# A minibinder for the helix and loops of a GNAT acetyltransferase

A glycine sits in the middle of the helix at this site, leaving a gap among bulkier side chains, with polar loops nearby. The target is a GNAT family N-acetyltransferase from Alphaproteobacteria, and the binder was a helical protein of 82 residues. All structures and binding effects here were computed rather than measured.

Target: MLVEQVTEINEFDLQDLCEATEKSILEGGGFGWLASPARSGLEKFWRGVIQVPERSLFIGRMDGVVAGATQFVRPTRNNEAQSEAAKLTTNFVAPWARGYGLARNLAVAVEEAAVDEGFLVLNLDVRETQTAAIAFYESRGFIRWGKHPRYAKVDGNWIAGYHYFKDLRKMEA

Starting binder: MEYTEEEKQEIKEKLYDEIDKFKTREEKREYLKKFLEDNNLPQKIIDELDDLLDDAYNEEDFYVYVGYFLELHEGTFFAHIK

A model of the two together, with the target as the first chain:
């Protein structure tokens, strides 16, 4: 079980990542997609993530297969007022790879990268329906600070989103 | 004109900074299209950006799809930017 930041992705890893994404969406999603897009759409998405200057992609492997990922998102250079806060987004593990600590290792890698770059706060948000993810983030010390009652529209219904932060200074001790 | 990889990265970062000054996805999209037109990129490539952004699956991923577009057309893009 390995976690690493990547700045490029070979074709085999891209296909593994896309498959893990498809299975995660089918089991309850959270990517902003209501249903899994065509494979070519997922390929464009992940290739695009690698190109965004403010984003870092971390992948997790189980038995040599890419089975999960997360992203670390920096504030833009124009956002001085929020410059000490970063965001964790799209933390997921394929259903077959769950229960081995990979999601924790992915989140830890982002938390450590954020500390190493001097960020003081790590933010995230999550749909209210993602009860396992909520329990996980709270166990990592994320504090709920808000609820947005019109966060996502799924099958014609609004669902709420919860907003979390973690004070990273506590990790430095 | 040929740019170093460091110069290319800075040009992309500046473009993202300019796009980010706009509030809505539609304003960002119109700015980016105008930027490409003003730099005389081929209309075929600008139309491909439109098609790509029309197929984008959610609003949060606007920059992700711009990133894909810039990688796909990197050579043409940097050949035209002054």
């Amino acid at each position: 079980m390995l976690v690493e930041q990547v700045t490029e992705i070979n074709e085999f890893d891209l296909q593994d990542l896309c498959e893990a994404t498809e299975k995660s969406i089918l089991e309850g999603g959270g990517f902003g997609w209501l249903a899994s897009p065509a494979r070519s759409g997922l390929e464009k998405f992940w290739r695009g993530v690698i190109q965004v200057p403010e984003r870092s992609l971390f992948i997790g492997r189980m038995d040599g297969v890419v089975a999960g990922a997360t992203q670390f998102v920096r504030p833009t250079r124009n956002n001085e007022a929020q410059s000490e806060a970063a965001k964790l987004t799209t933390n997921f593990v394929a259903p077959w790879a769950r229960g081995y600590g990979l999601a924790r290792n992915l989140a830890v890698a982002v938390e450590e990268a954020a500390v190493d770059e001097g960020f003081l706060v790590l933010n995230l948000d999550v749909r209210e329906t993602q009860t396992a993810a909520i329990a996980f983030y709270e166990s990592r010390g994320f504090i709920r600070w808000g609820k947005h009652p019109r966060y996502a529209k799924v099958d014609g219904n609004w669902i709420a989103g919860y907003h979390y932060f973690k004070d990273l200074r506590k990790m430095e001790a | 004109m040929e740019y170093t990889e460091e110069e290319k990265q800075e040009i992309k970062e500046k473009l993202y900074d300019e796009i980010d000054k706009f509030k809505t996805r539609e304003e960002k999209r119109e700015y980016l299209k105008k930027f490409l037109e003003d730099n005389n990129l081929p209309q075929k490539i600008i139309d491909e950006l439109d098609d790509l952004l029309d197929d984008a699956y959610n609003e949060e991923d606007f920059y992700v799809y711009v990133g894909y577009f810039l990688e796909l057309h990197e050579g043409t893009f940097f050949a035209h930017i002054k």

## Glu71Tyr

The first mutant replaced Glu71 in binder helix 4. The starting design had no reliable pose, so the glutamate's contacts were unknown. The prediction was a far better binder, which became the current lead. Tyr71 hydrogen-bonded to target Arg47 and packed against Arg47 and Gln51. Its ring probably suited these long side chains, offering a flat surface as well as a polar tip.

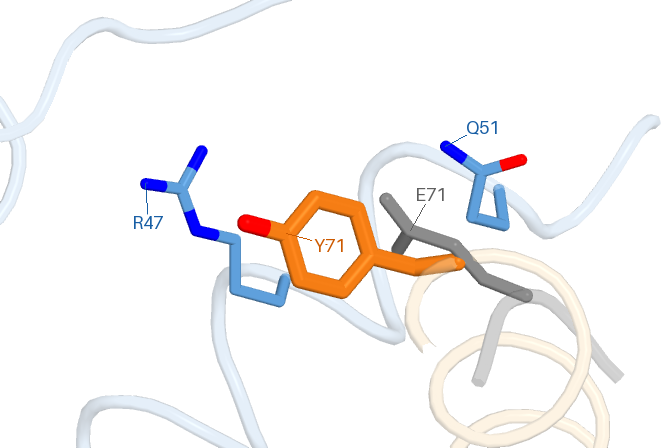
Glu71Tyr beside target Arg47 and Gln51, with the old side chain gray, the new one orange and the target blue. The close-ups each come from a single predicted structure, whose polar contacts are dashed; the description keeps to bonds found in a majority of the models.

## Ile46Val/Tyr68Trp

Binder Ile46, in helix 3, had no consistent target contact, while Tyr68, in helix 4, lay against target Lys44 and Arg47. The mutant was predicted to associate far less readily than the current lead. No dependable pose emerged, and this pair alone could not show which replacement was responsible.

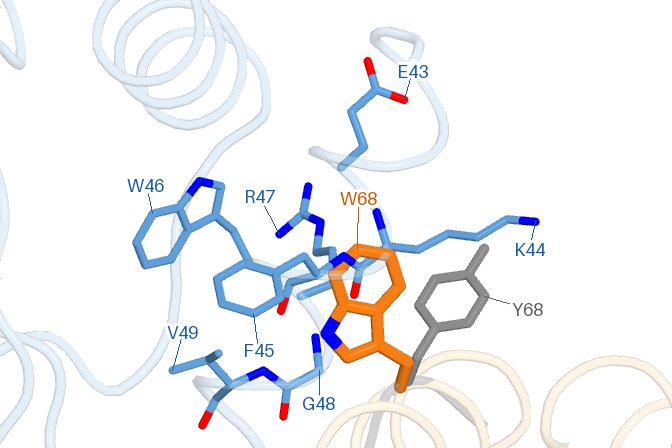
Tyr68Trp overlaid on the lead's pose, with target residues Glu43 through Val49.

## Glu13Phe/Gly67His

Glu13, in binder helix 1, packed on target Pro53 and formed a salt bridge with Arg77; Gly67, in helix 4, grazed target Gly48 and Gln51. Together the replacements sharply weakened predicted affinity and left the pose uncertain. Losing the charge pair, crowding the target helix, or both could have been the cause.

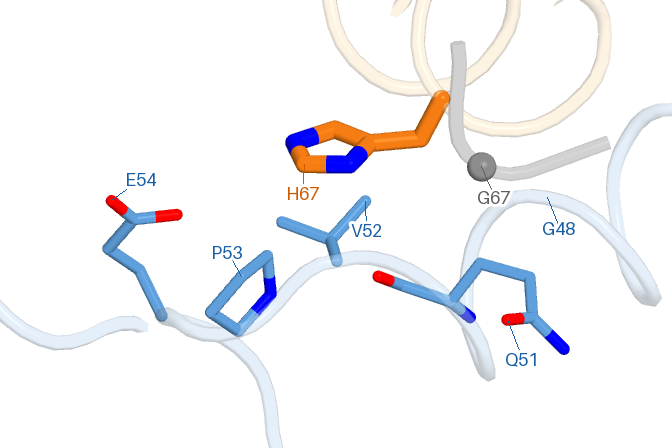
Gly67His near target Gly48, Gln51, Val52, Pro53 and Glu54.

## Lys12Leu/Glu60Gln

Binder Lys12, in helix 1, hydrogen-bonded to target Gln51, and Glu60, in helix 4, paired with target Arg55. This mutant was expected to bind far less avidly than the current lead. Leu12 rested on Pro53 instead, and Gln60 only brushed Arg55. New contacts appeared from binder Glu10 and Asp17 to target Arg77, and from Tyr16 to target Glu54, but apparently did not make up for the lost polar interactions.

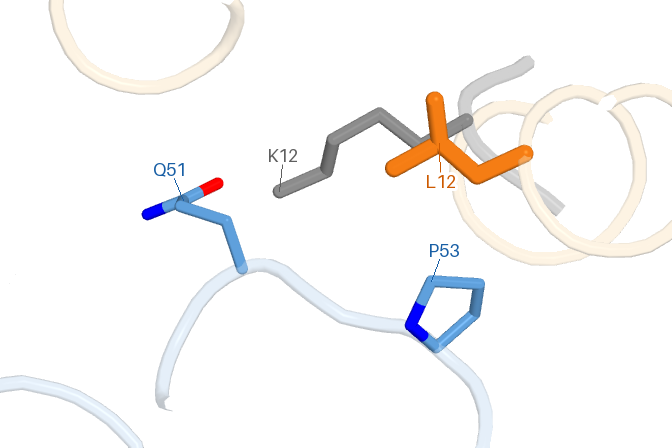
Lys12Leu with target Gln51 and Pro53.

## Lys12Ile

Here binder Lys12, the partner of target Gln51, was replaced alone. Computed binding was impaired. Like leucine, isoleucine packed on target Pro53 and could offer Gln51 no side-chain hydrogen bond, suggesting that a donor was worth more here than hydrophobic contact.

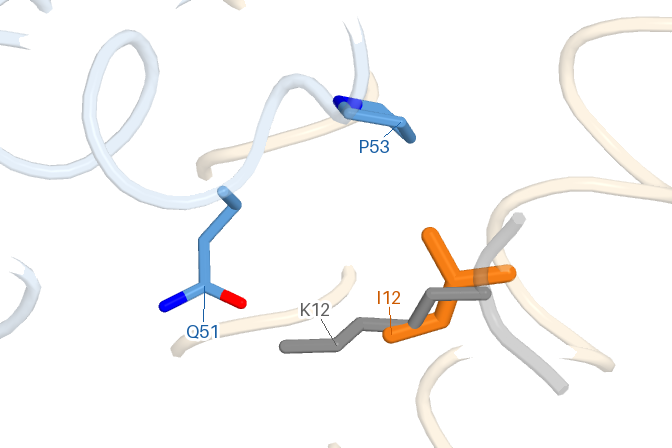
Lys12Ile with target Gln51 and Pro53.

## Tyr68Lys

Lysine replaced the binder ring that lay on target Lys44 and Arg47. The result was a much worse predicted binder, with no convincing pose. The replacement removed a broad packing surface and put a positive charge beside two others, and either could have hurt.

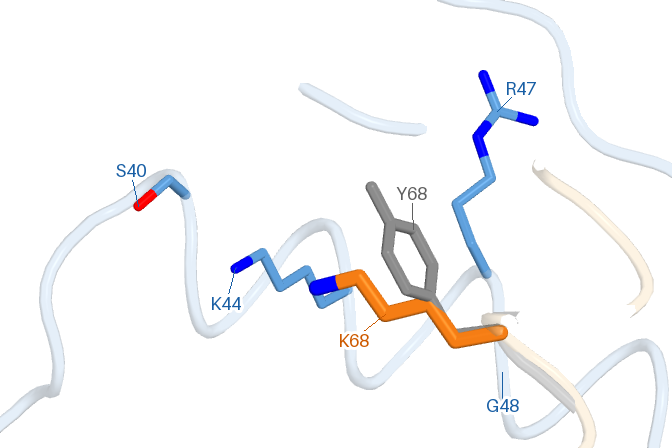
Tyr68Lys overlaid on the lead's pose, near target Ser40, Lys44, Arg47 and Gly48.

## Gln9Arg/Val64Lys

Gln9, in binder helix 1, skimmed target Pro53, whereas Val64, in helix 4, nestled against target Phe45, Gly48 and Val49. Modelled association was much poorer, and the binder could not be placed reliably. A charge on that nonpolar patch seemed the likelier culprit, though neither replacement was tested alone.

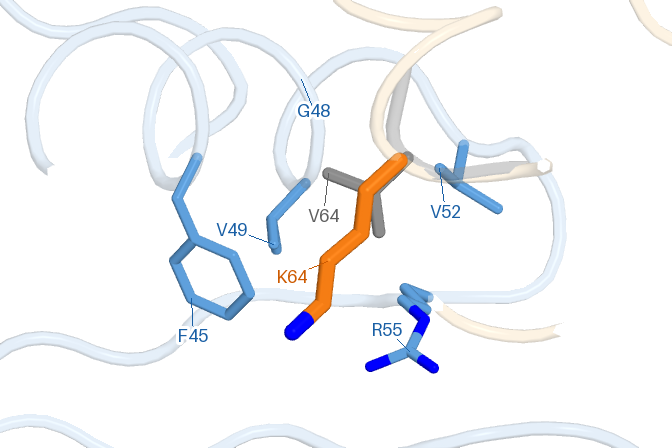
Val64Lys overlaid on the lead's pose, among target Phe45, Gly48, Val49, Val52 and Arg55.

## Tyr68Trp

Tryptophan now replaced binder Tyr68, against target Lys44 and Arg47, with Ile46 untouched. Predicted affinity fell steeply. Again there was no trustworthy pose, so this replacement was sufficient to account for the Ile46Val/Tyr68Trp result. The larger indole may not have fitted where the phenol did.

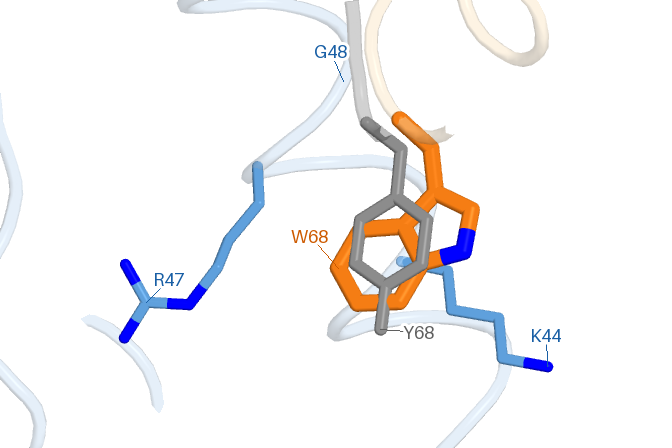
Tyr68Trp beside target Lys44, Arg47 and Gly48.

## Lys12Arg/Asp20Gln

Binder Lys12 bonded to target Gln51, while Asp20, further along helix 1, packed on and hydrogen-bonded to target Thr76. The mutant was expected to bind about as well as the current lead, and was not carried forward. Arg12 kept the Gln51 bond, consistent with a need for a donor. Gln20 still packed on Thr76 but bonded to target Glu54 and, through a backbone hydrogen bond, Asn78. Binder Asp17 lost its own backbone bond with Asn78, so gains and losses may have cancelled.

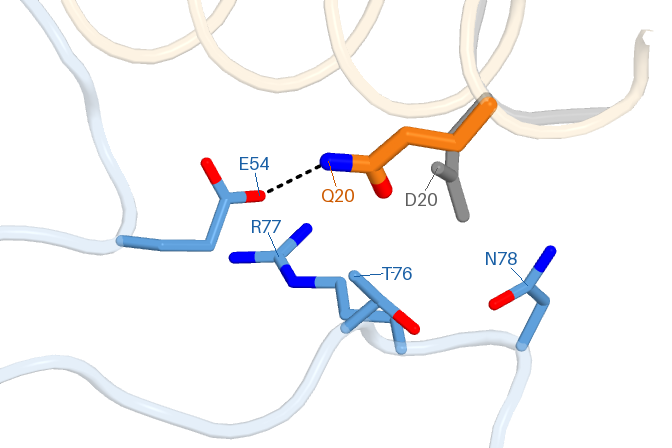
Asp20Gln among target Glu54, Thr76, Arg77 and Asn78.

## Asp20Leu/Gly67Arg

These replacements took the binder aspartate from target Thr76 and filled the glycine position facing target Gly48 and Gln51. A large loss of computed binding followed, with no well-defined pose. Leucine removed a polar group beside the loop, and arginine added bulk and charge near the helix; their effects could not be separated.

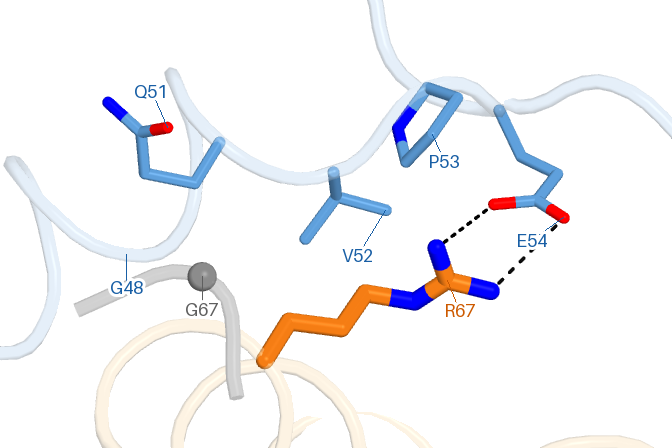
Gly67Arg near target Gly48, Gln51, Val52, Pro53 and Glu54.

## Tyr68Phe

This replacement removed only the hydroxyl from the binder ring on target Lys44 and Arg47. It gave a far worse binder in the prediction. Phe68 kept both packing contacts, while binder Glu60 switched its salt bridge from target Arg55 to Lys87. The hydroxyl had shown no hydrogen bond to the target, so the contacts did not readily explain so large a drop.

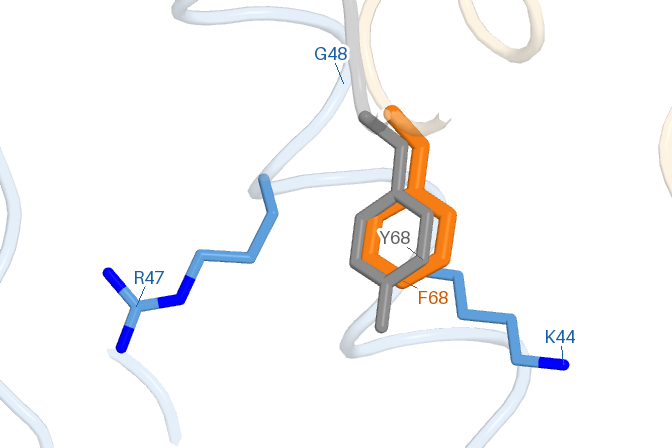
Tyr68Phe beside target Lys44, Arg47 and Gly48.

## Lys21Arg/Gly67Leu

Lys21, in binder helix 1, lay at the fringe of target Asn78, and Gly67 lightly met target Gly48 and Gln51. The mutant was predicted to associate much less readily, and its pose was unresolved. Histidine, arginine and leucine at 67 had now all accompanied large losses, hinting at too little room, although each came with another replacement.

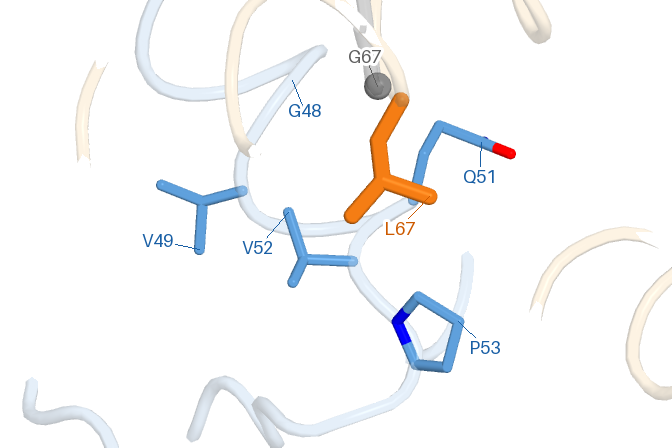
Gly67Leu overlaid on the lead's pose, near target Gly48, Val49, Gln51, Val52 and Pro53.

## Tyr16Phe/Tyr63Lys

Tyr16, in binder helix 1, covered target Val52 and Pro53, while Tyr63, in helix 4, made only glancing contact with Val52. The pair improved predicted affinity and became the current lead. Phe16 preserved the packing, and Lys63 lay on Val52 and formed a salt bridge with target Glu54. Binder Asp17 lost its backbone bond with target Asn78, but also its unfavorable closeness to Glu54. Better charge matching was a plausible reason, though neither replacement was isolated.

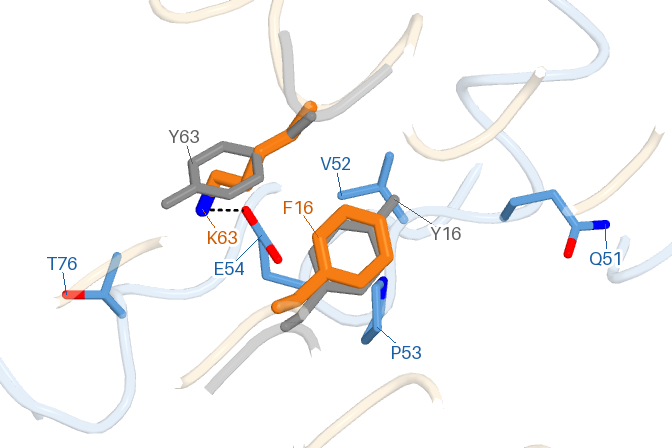
Tyr16Phe/Tyr63Lys with target Gln51, Val52, Pro53, Glu54 and Thr76.

## Lys63Arg

Arginine replaced the binder lysine that touched target Val52 and paired with Glu54. Expected binding was about the same, and the lead kept its lysine. Arg63 retained the salt bridge without the Val52 packing, and binder Asp20 stopped packing on target Thr76. The positive charge seemed to matter more than which side chain carried it.

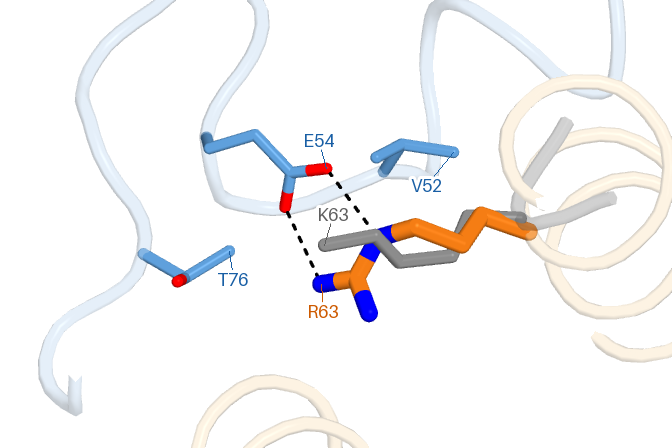
Lys63Arg with target Val52, Glu54 and Thr76.

## Asp20Asn/Val64Ile

In the current lead, binder Asp20 packed on target Thr76 and had a backbone bond with Asn78, but sat near the like-charged Glu54. Binder Val64 rested on target Phe45, Gly48 and Val49. Computed binding was enhanced, and this mutant took over as lead. Asn20 kept the loop contacts and hydrogen-bonded to Glu54, while Ile64 met the same residues as valine. Relieved repulsion, fuller packing, or both may have helped.

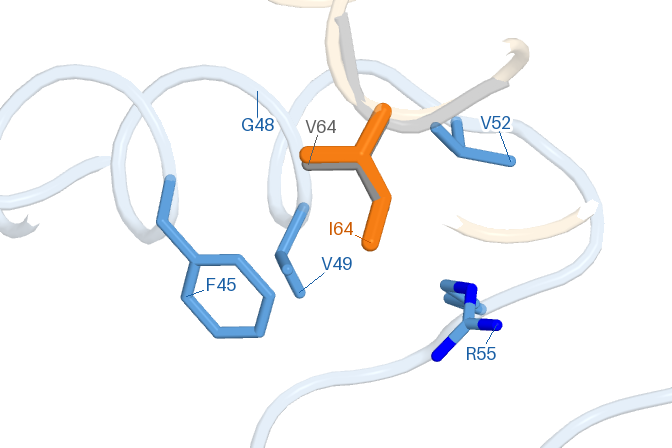
Val64Ile among target Phe45, Gly48, Val49, Val52 and Arg55.

## Lys63Gly/Tyr68His

Binder Lys63 supplied the salt bridge to target Glu54, and Tyr68 packed on target Lys44 and Arg47. The prediction was a far worse binder than the current lead. Gly63 merely grazed Val52, and His68 reached only Lys44. Both losses of contact could have contributed.

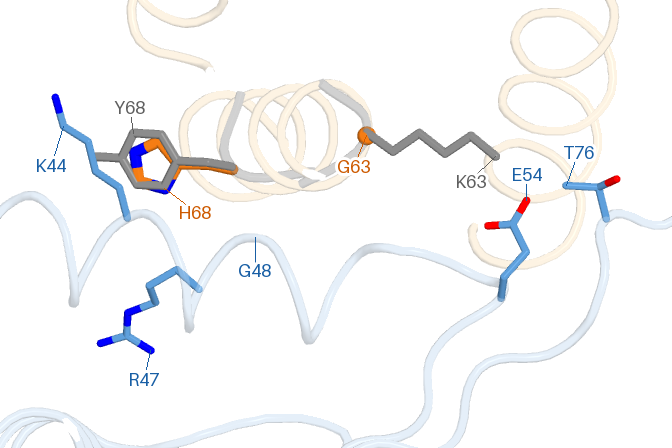
Lys63Gly/Tyr68His with target Lys44, Arg47, Gly48, Glu54 and Thr76.

## The resulting design

The best design carried Tyr16Phe/Asp20Asn/Tyr63Lys/Val64Ile/Glu71Tyr. It was predicted to bind far better than the start, with a confidently modelled interface.

Final binder: MEYTEEEKQEIKEKLFDEINKFKTREEKREYLKKFLEDNNLPQKIIDELDDLLDDAYNEEDFKIYVGYFLYLHEGTFFAHIK

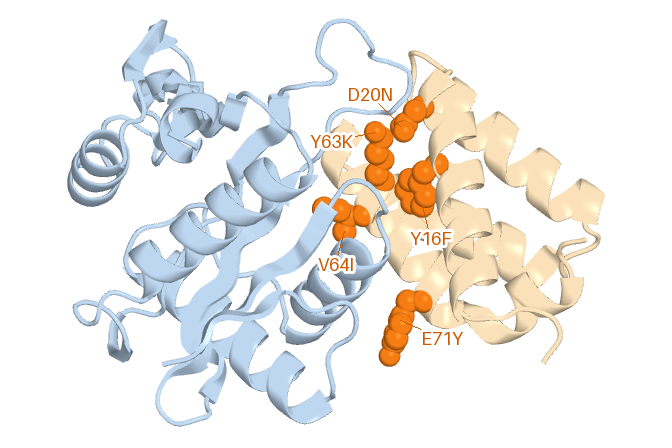
The final complex, with the target pale blue, the binder pale orange and side chains that differ from the start as orange spheres.

## What this target wants

On binder helix 4, the predictions favored Tyr71 against target Arg47 and Gln51, and specifically tyrosine at 68 against Lys44 and Arg47. They also favored a branched hydrophobe at 64 over target Phe45, Gly48 and Val49, and lysine or arginine at 63 opposite Glu54.

On binder helix 1, they favored a donor at 12 for target Gln51, an aromatic ring at 16 over Val52 and Pro53, and a neutral amide at 20 among Glu54, Thr76 and Asn78. Acidic residues at 13 and 17 paired with target Arg77 in the final model.

The predictions argued most directly against tryptophan, lysine or phenylalanine at binder position 68, and isoleucine at 12. On the weaker evidence of paired replacements, they also discouraged bulk at 67, a positive charge at 64, leucine at 20, and removing the acids at 13 or 60.